Reading a minibinder interface, one mutant at a time

A lone aspartate is the only charged side chain in this largely hydrophobic, mostly helical site. The target is a PKD domain-containing protein from Chitinophagaceae, possibly just one domain of it, and the binder has 69 residues. Nobody has measured binding here; every structure and outcome is a computed prediction.

Target: MLAAIATISSCSKAIDCVLEGATTSISATKDASNVKQYTFKPGYLGSHSVSTVDWDFGDGQKTTTTGVASVVHTYATAGTKQVKATIKIKNKNKTCSAMPQKAVEVQ

Starting binder: SSYKDMWERALKMIKETIKRLKEKGYDENAIENLEELYEILEEYGPDAAEEIADQLAEIYKVARKLAAS

Predicted starting complex, target first:
Amino acid sequence: MLAAIATISSCSKAIDCVLEGATTSISATKDASNVKQYTFKPGYLGSHSVSTVDWDFGDGQKTTTTGVASVVHTYATAGTKQVKATIKIKNKNKTCSAMPQKAVEVQ
Amino acid sequence: SSYKDMWERALKMIKETIKRLKEKGYDENAIENLEELYEILEEYGPDAAEEIADQLAEIYKVARKLAAS
């Protein structure tokens, strides 16, 4: 009984979290004055809320932000950087995690 | 009855949305998550549709948002 309920609940939680993840994205905007500086912002089209975002800028640098706050990062070198965001989403009584990625060509 | 129809329509909507996202060059993240969702629904089959009816309805809403963006 409890095991069966937990199994069904686990399936519905997996569906819910995959749906949240499908709505996530990374916005990357190059600075007008510094070609190596970017503003990154997490995207989310769902109906719940983003709690934290762990950023990996693809150059060994990392940081954590809260909510949908933007973060400014300046690269030391040119090249293709694989940016990753681990976005934590509060969906009622559970937390979902999504990991969108974006390749940024730094000049 | 209608739950099986909801399940079938959700699968169809997921496939159509994946197709549109691939045509628009959308973020690979959305496509990968929708493909995973399709596999989950197929494994559970239509007999479980009543238990996940709220999720089936949410799939439709999310798919429409992704297709519109």

The binder's second and third helices lie against the target stretch from Ile8 to Thr24, which includes that aspartate, Asp16. Every swap is in the binder, and each mutant is built on and compared with the reference, the best design so far.

What happens with I52Y/I59F/K65D, all on the third helix? Prediction: a large loss. In the reference, binder Ile52 grazes target Ser12 and Ile15, Ile59 rests on target Leu19, and Lys65 hydrogen-bonds to the backbone of target Leu45. The mutant has no reliable pose. The rings may crowd the interface, and aspartate cannot replace lysine as a hydrogen-bond donor.

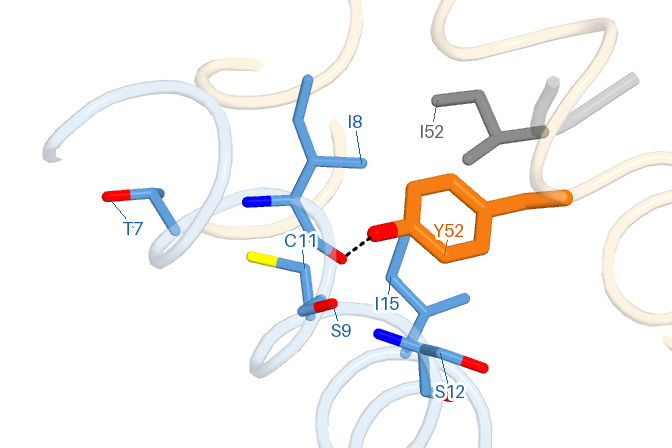
I52Y near target Ile8, Cys11, Ser12 and Ile15, with the old side chain gray, the new one orange and target residues blue. Only one of the repeated predictions is pictured each time, with dashes for its possible hydrogen bonds; the text goes by what most predictions agree on, which may be fewer bonds.

How does the more conservative L34V/E36Q/I59V fare? Prediction: it is expected to hurt badly. Binder Leu34, Glu36 and Ile59 normally meet target Ala22, Val18 and Leu19 respectively, the first only lightly. Again no dependable pose emerges. Valine may be too short at 59, though either companion swap could be responsible.

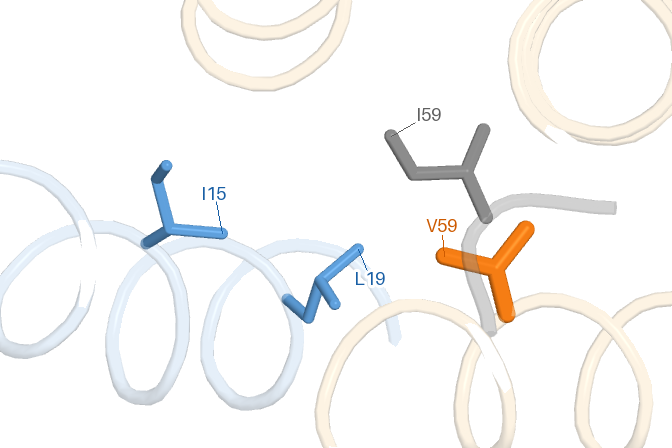
I59V beside target Ile15 and Leu19.

What about I40M/I59L, which keeps both side chains hydrophobic? Prediction: far inferior by the score. The binder's isoleucines cover target Ile15 and Leu19, and their replacements yield no trustworthy complex. Shape may matter as well as greasiness, though position 59 never changes alone.

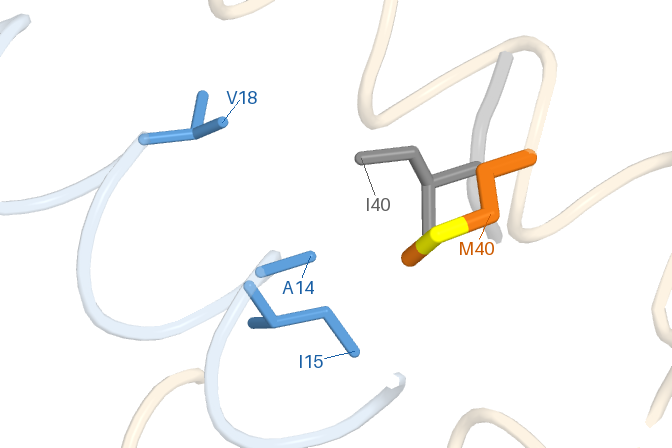
I40M overlaid on the reference pose, near target Ala14, Ile15 and Val18.

Where does D27S/A30Q/L37F take us? Prediction: it is predicted to be very harmful. Binder Asp27 and Ala30 only brush the target, whereas Leu37 sits against target Ile15 and Leu19. The mutant's placement is uncertain, so we can only suspect that phenylalanine overfills that space.

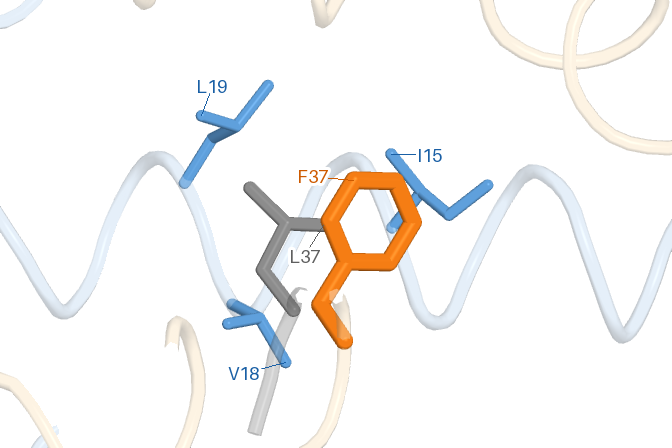
L37F overlaid on the reference pose, near target Ile15, Val18 and Leu19.

What do we get from E58D/A67V, on the third helix? Prediction: a gain, making this the reference. Binder Glu58 leans on target Leu19; the shorter Asp58 gives that up and sits near the like charge of target Asp16. Position 67 makes no lasting contact either way. These contacts do not explain the improvement.

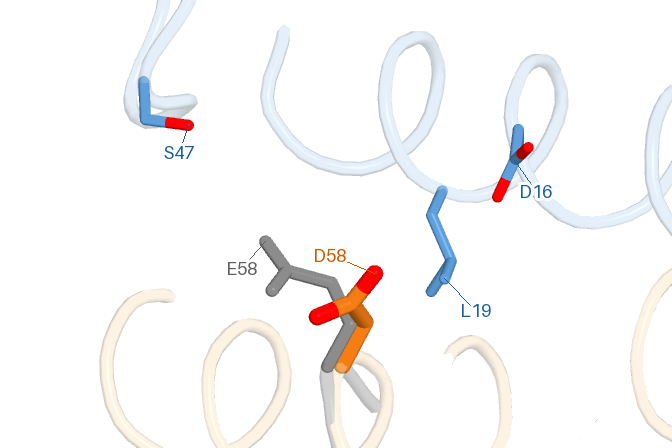
E58D with target Asp16, Leu19 and Ser47.

And L41N/E51R? Prediction: a heavy loss. Binder Leu41 skims target Ile15 and Glu51 lies against target Ile8, but the mutant cannot be placed with confidence. Polar asparagine may disturb the binder's hydrophobic packing, or the charge reversal may be at fault.

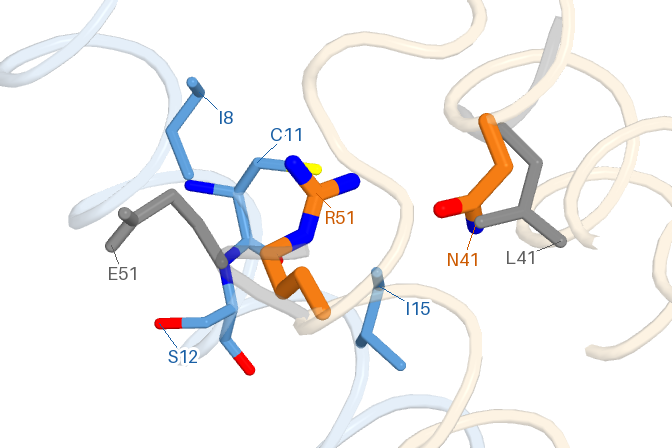
E51R and L41N overlaid on the reference pose, near target Ile8, Cys11, Ser12 and Ile15.

What follows from R20K/A48D, in the first helix and a loop? Prediction: it is expected to help, and both swaps stay. Binder position 20 remains off the interface, and Asp48 loses alanine's faint touch on target Ile8. Elsewhere, binder Leu41 settles against target Ile15. Aspartate may stabilize the start of the third helix, but that is an inference.

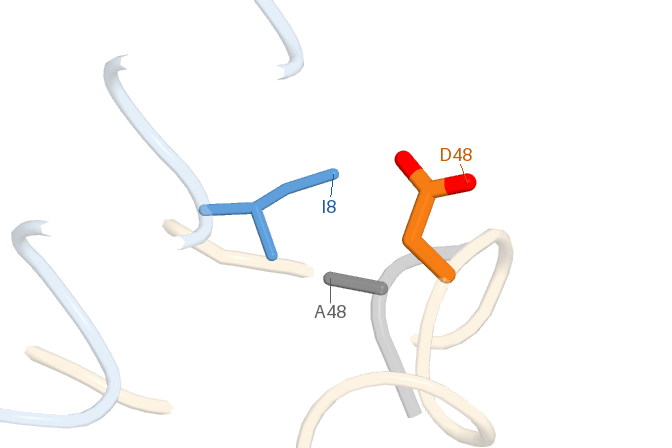
A48D near target Ile8.

How does D27P/Y44L/S69A compare? Prediction: inferior by the score. Binder Tyr44 rests on target Cys11, which leucine scarcely reaches. Pro27 drops a light contact with target Thr24 and Ser25, while position 69 still grazes target Leu45. Looser packing at Cys11 is one plausible cost.

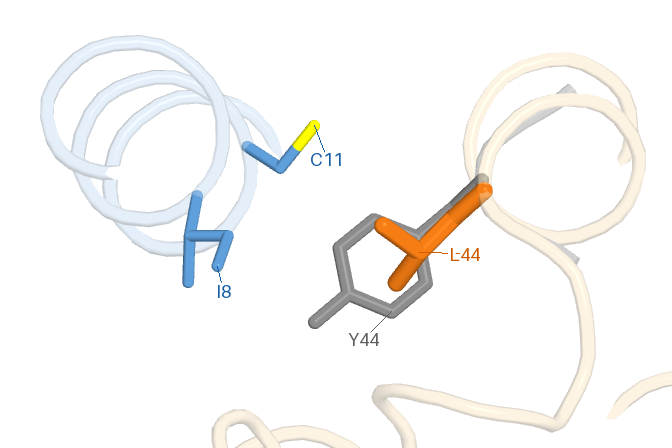
Y44L beside target Ile8 and Cys11.

What does Q55N/S69A do? Prediction: it is expected to hurt. Binder Gln55 lies across target Ser12, Ile15 and Asp16, hydrogen-bonding to Asp16. Asparagine keeps that bond and adds bonds to Ser12, but no longer packs against Asp16. Extra hydrogen bonds do not guarantee progress. S69A, which still brushes target Leu45, appears in the previous loss too and may share the blame.

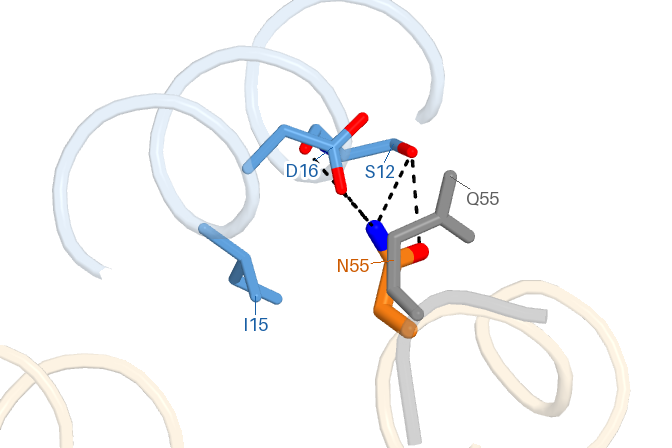
Q55N with target Ser12, Ile15 and Asp16.

What should we expect of E8Y/Y26K/Y44V? Prediction: superior by the score, so it becomes the reference. Binder Val44 keeps tyrosine's contact with target Cys11, so a ring appears unnecessary there. Positions 8 and 26 have no persistent target contact, and binder Leu41 eases away from target Ile15. The contacts single out no cause.

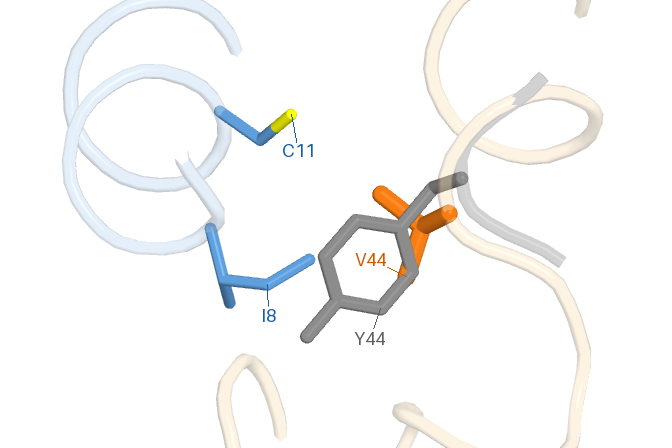
Y44V beside target Ile8 and Cys11.

Does A30S/I40L, on the second helix, change the picture? Prediction: about level, and the reference stands. Binder Ser30 turns a light touch into a hydrogen bond with the backbone of target Ala22. Leu40 keeps isoleucine's contacts with target Ala14 and Ile15 while trading Leu2 for Val18, apparently a similar hydrophobic fit.

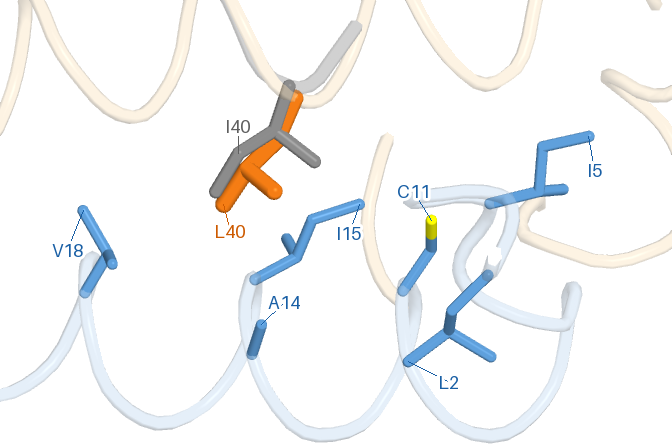
I40L among target Leu2, Ala14, Ile15 and Val18.

What if we extend that to A30S/I40L/A63L? Prediction: harmless, but no advance. Binder Ser30 and Leu40 repeat their contacts, and position 63 engages the target with neither side chain. Comparison with the previous mutant suggests that A63L itself matters little.

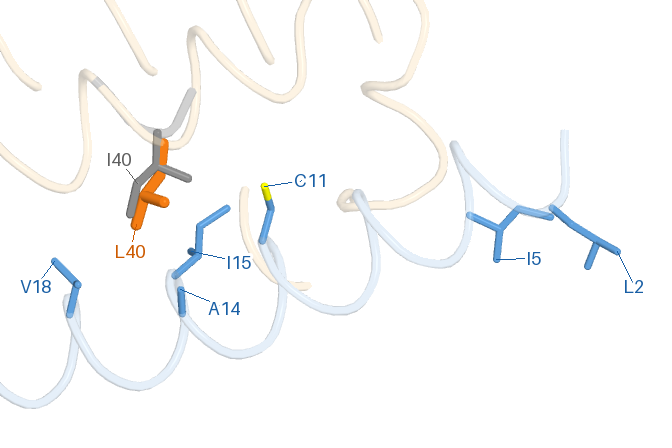
I40L in this mutant, again among target Leu2, Ala14, Ile15 and Val18.

How about E39Q/E51D/I52L? Prediction: essentially no change. Binder Gln39 loses a glancing contact with target Leu2. Asp51 still meets target Ile8, and Leu52 covers target Ser12 and Ile15 as isoleucine does. Keeping the acid at 51 and the hydrophobe at 52 seems sufficient.

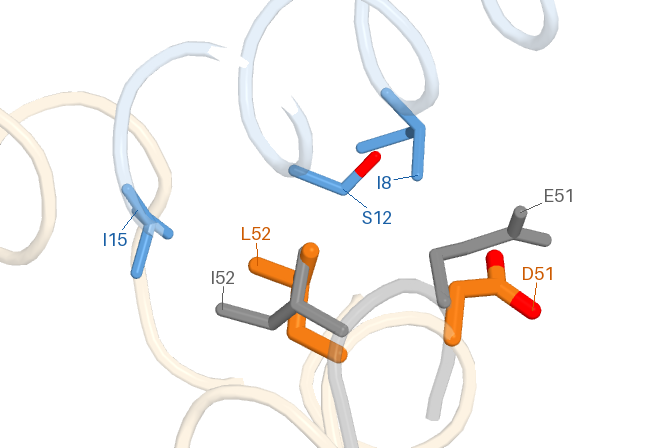
I52L and E51D with target Ile8, Ser12 and Ile15.

What comes of A30S/L41M? Prediction: neither gain nor loss. Binder Ser30 again bonds to target Ala22, and Met41 skims target Ile15 as leucine does. Binder Leu34, Glu36 and Ile40 pick up target Ala22, Leu2 and Cys11 respectively, while Asn33 releases target Val18. The rearrangement seems to balance out.

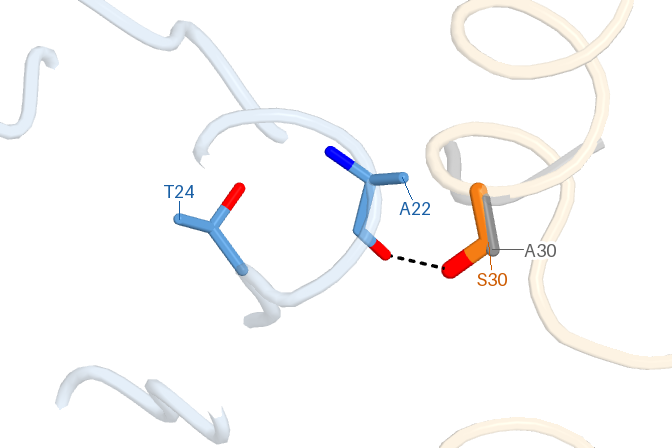
A30S near target Ala22 and Thr24.

What is the effect of N29M/E39D? Prediction: a loss. Binder Asn29 hydrogen-bonds to the backbones of target Gly21 and Thr24, and to Thr24's side chain. Methionine forfeits these bonds, keeps contact with target Pro100 and reaches Ala98 and Met99. Binder Asp39 leaves target Leu2, and Asn33 gains a backbone bond to target Val18. The lost amide is the likeliest cost.

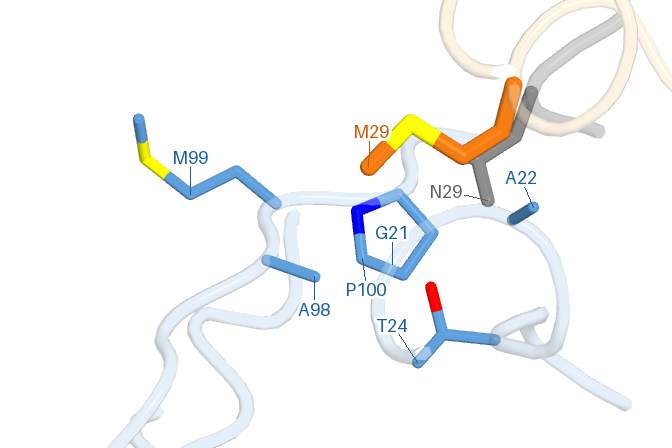
N29M near target Gly21, Thr24, Ala98, Met99 and Pro100.

And D58F/K65F/S69V? Prediction: it is expected to hurt severely. Binder Phe58 removes the like charge near target Asp16 and lies on Leu19. Phe65 exchanges the backbone bond to target Leu45 for nonpolar contact, and position 69 still only brushes that residue. Binder Ile52 and Val62 lose target Ser12 and Thr23 respectively, so the rings may be displacing the helix.

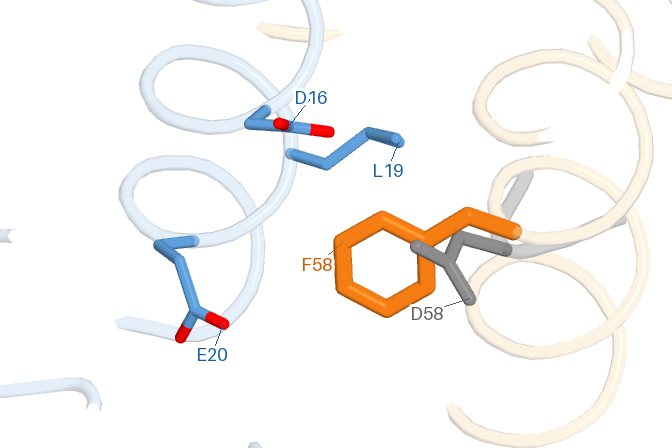
D58F with target Asp16, Leu19 and Glu20.

What does Y3E/K24R do on the first helix? Prediction: it is harmless and brings no benefit. Neither binder position holds a target contact before or after, which probably explains the tie.

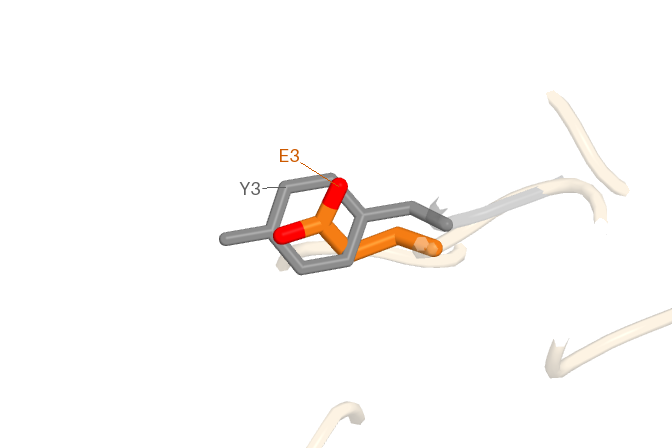
Y3E, with no target residue near enough to draw.

How does I52N/L66M turn out? Prediction: it is predicted to be harmful. Binder Asn52 keeps target Ile15 but loses Ser12, while Met66 preserves leucine's contact with target Ala22. Binder Leu34 and Leu41 close on target Ala22 and Ile15 respectively, and Asn33 leaves target Val18. A polar amide against Ile15 may be the problem, since leucine at 52 is tolerated.

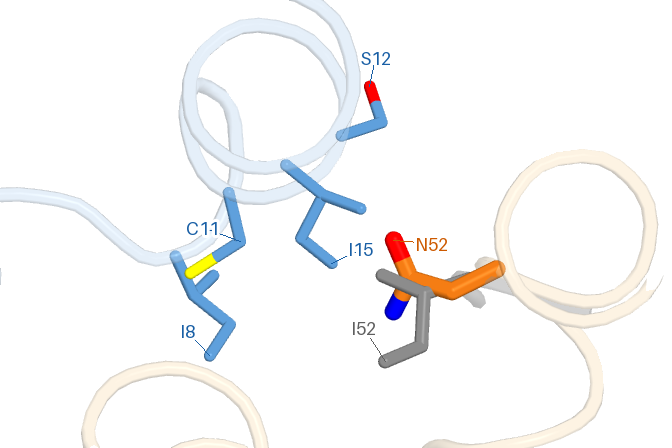
I52N near target Ile8, Cys11, Ser12 and Ile15.

The best design overall carries E8Y/R20K/Y26K/Y44V/A48D/E58D/A67V. It is far superior to the start by the score, with a confidently modelled interface in which binder Asp48 now rests against target Ile8.

Final binder: SSYKDMWYRALKMIKETIKKLKEKGKDENAIENLEELYEILEEVGPDDAEEIADQLADIYKVARKLVAS

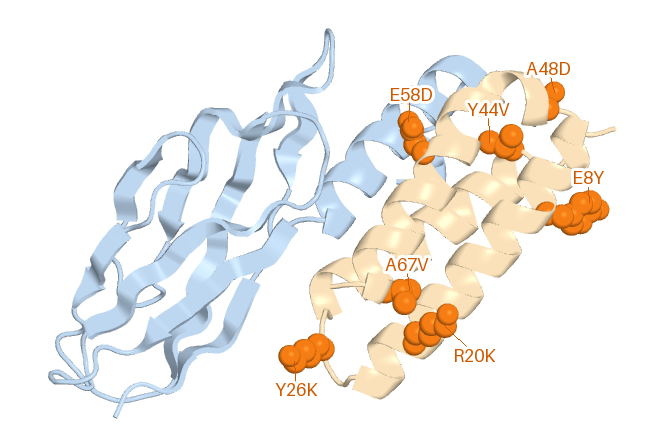
The final complex, with the target pale blue, the binder pale orange and side chains that differ from the start as orange spheres.

So what does this target want? The predictions favor aliphatic side chains over its Ile15 and Leu19: binder Leu37, Ile59, and isoleucine or leucine at 40 and 52. Val62 and Leu66 extend that surface to target Thr23 and Ala22, and valine suffices at 44 against target Cys11. They also favor keeping the binder's polar anchors, Asn29 at target Gly21 and Thr24, Gln55 at target Asp16 and Lys65 at target Leu45, along with an acid at 51.

The changes to avoid are those found in predicted losses: aromatic rings at binder positions 37, 52, 58, 59 or 65, asparagine at 41, 52 or 55, arginine at 51, and replacement of Asn29 or Ile59. Since swaps always come in groups, these warnings about single positions remain inferences.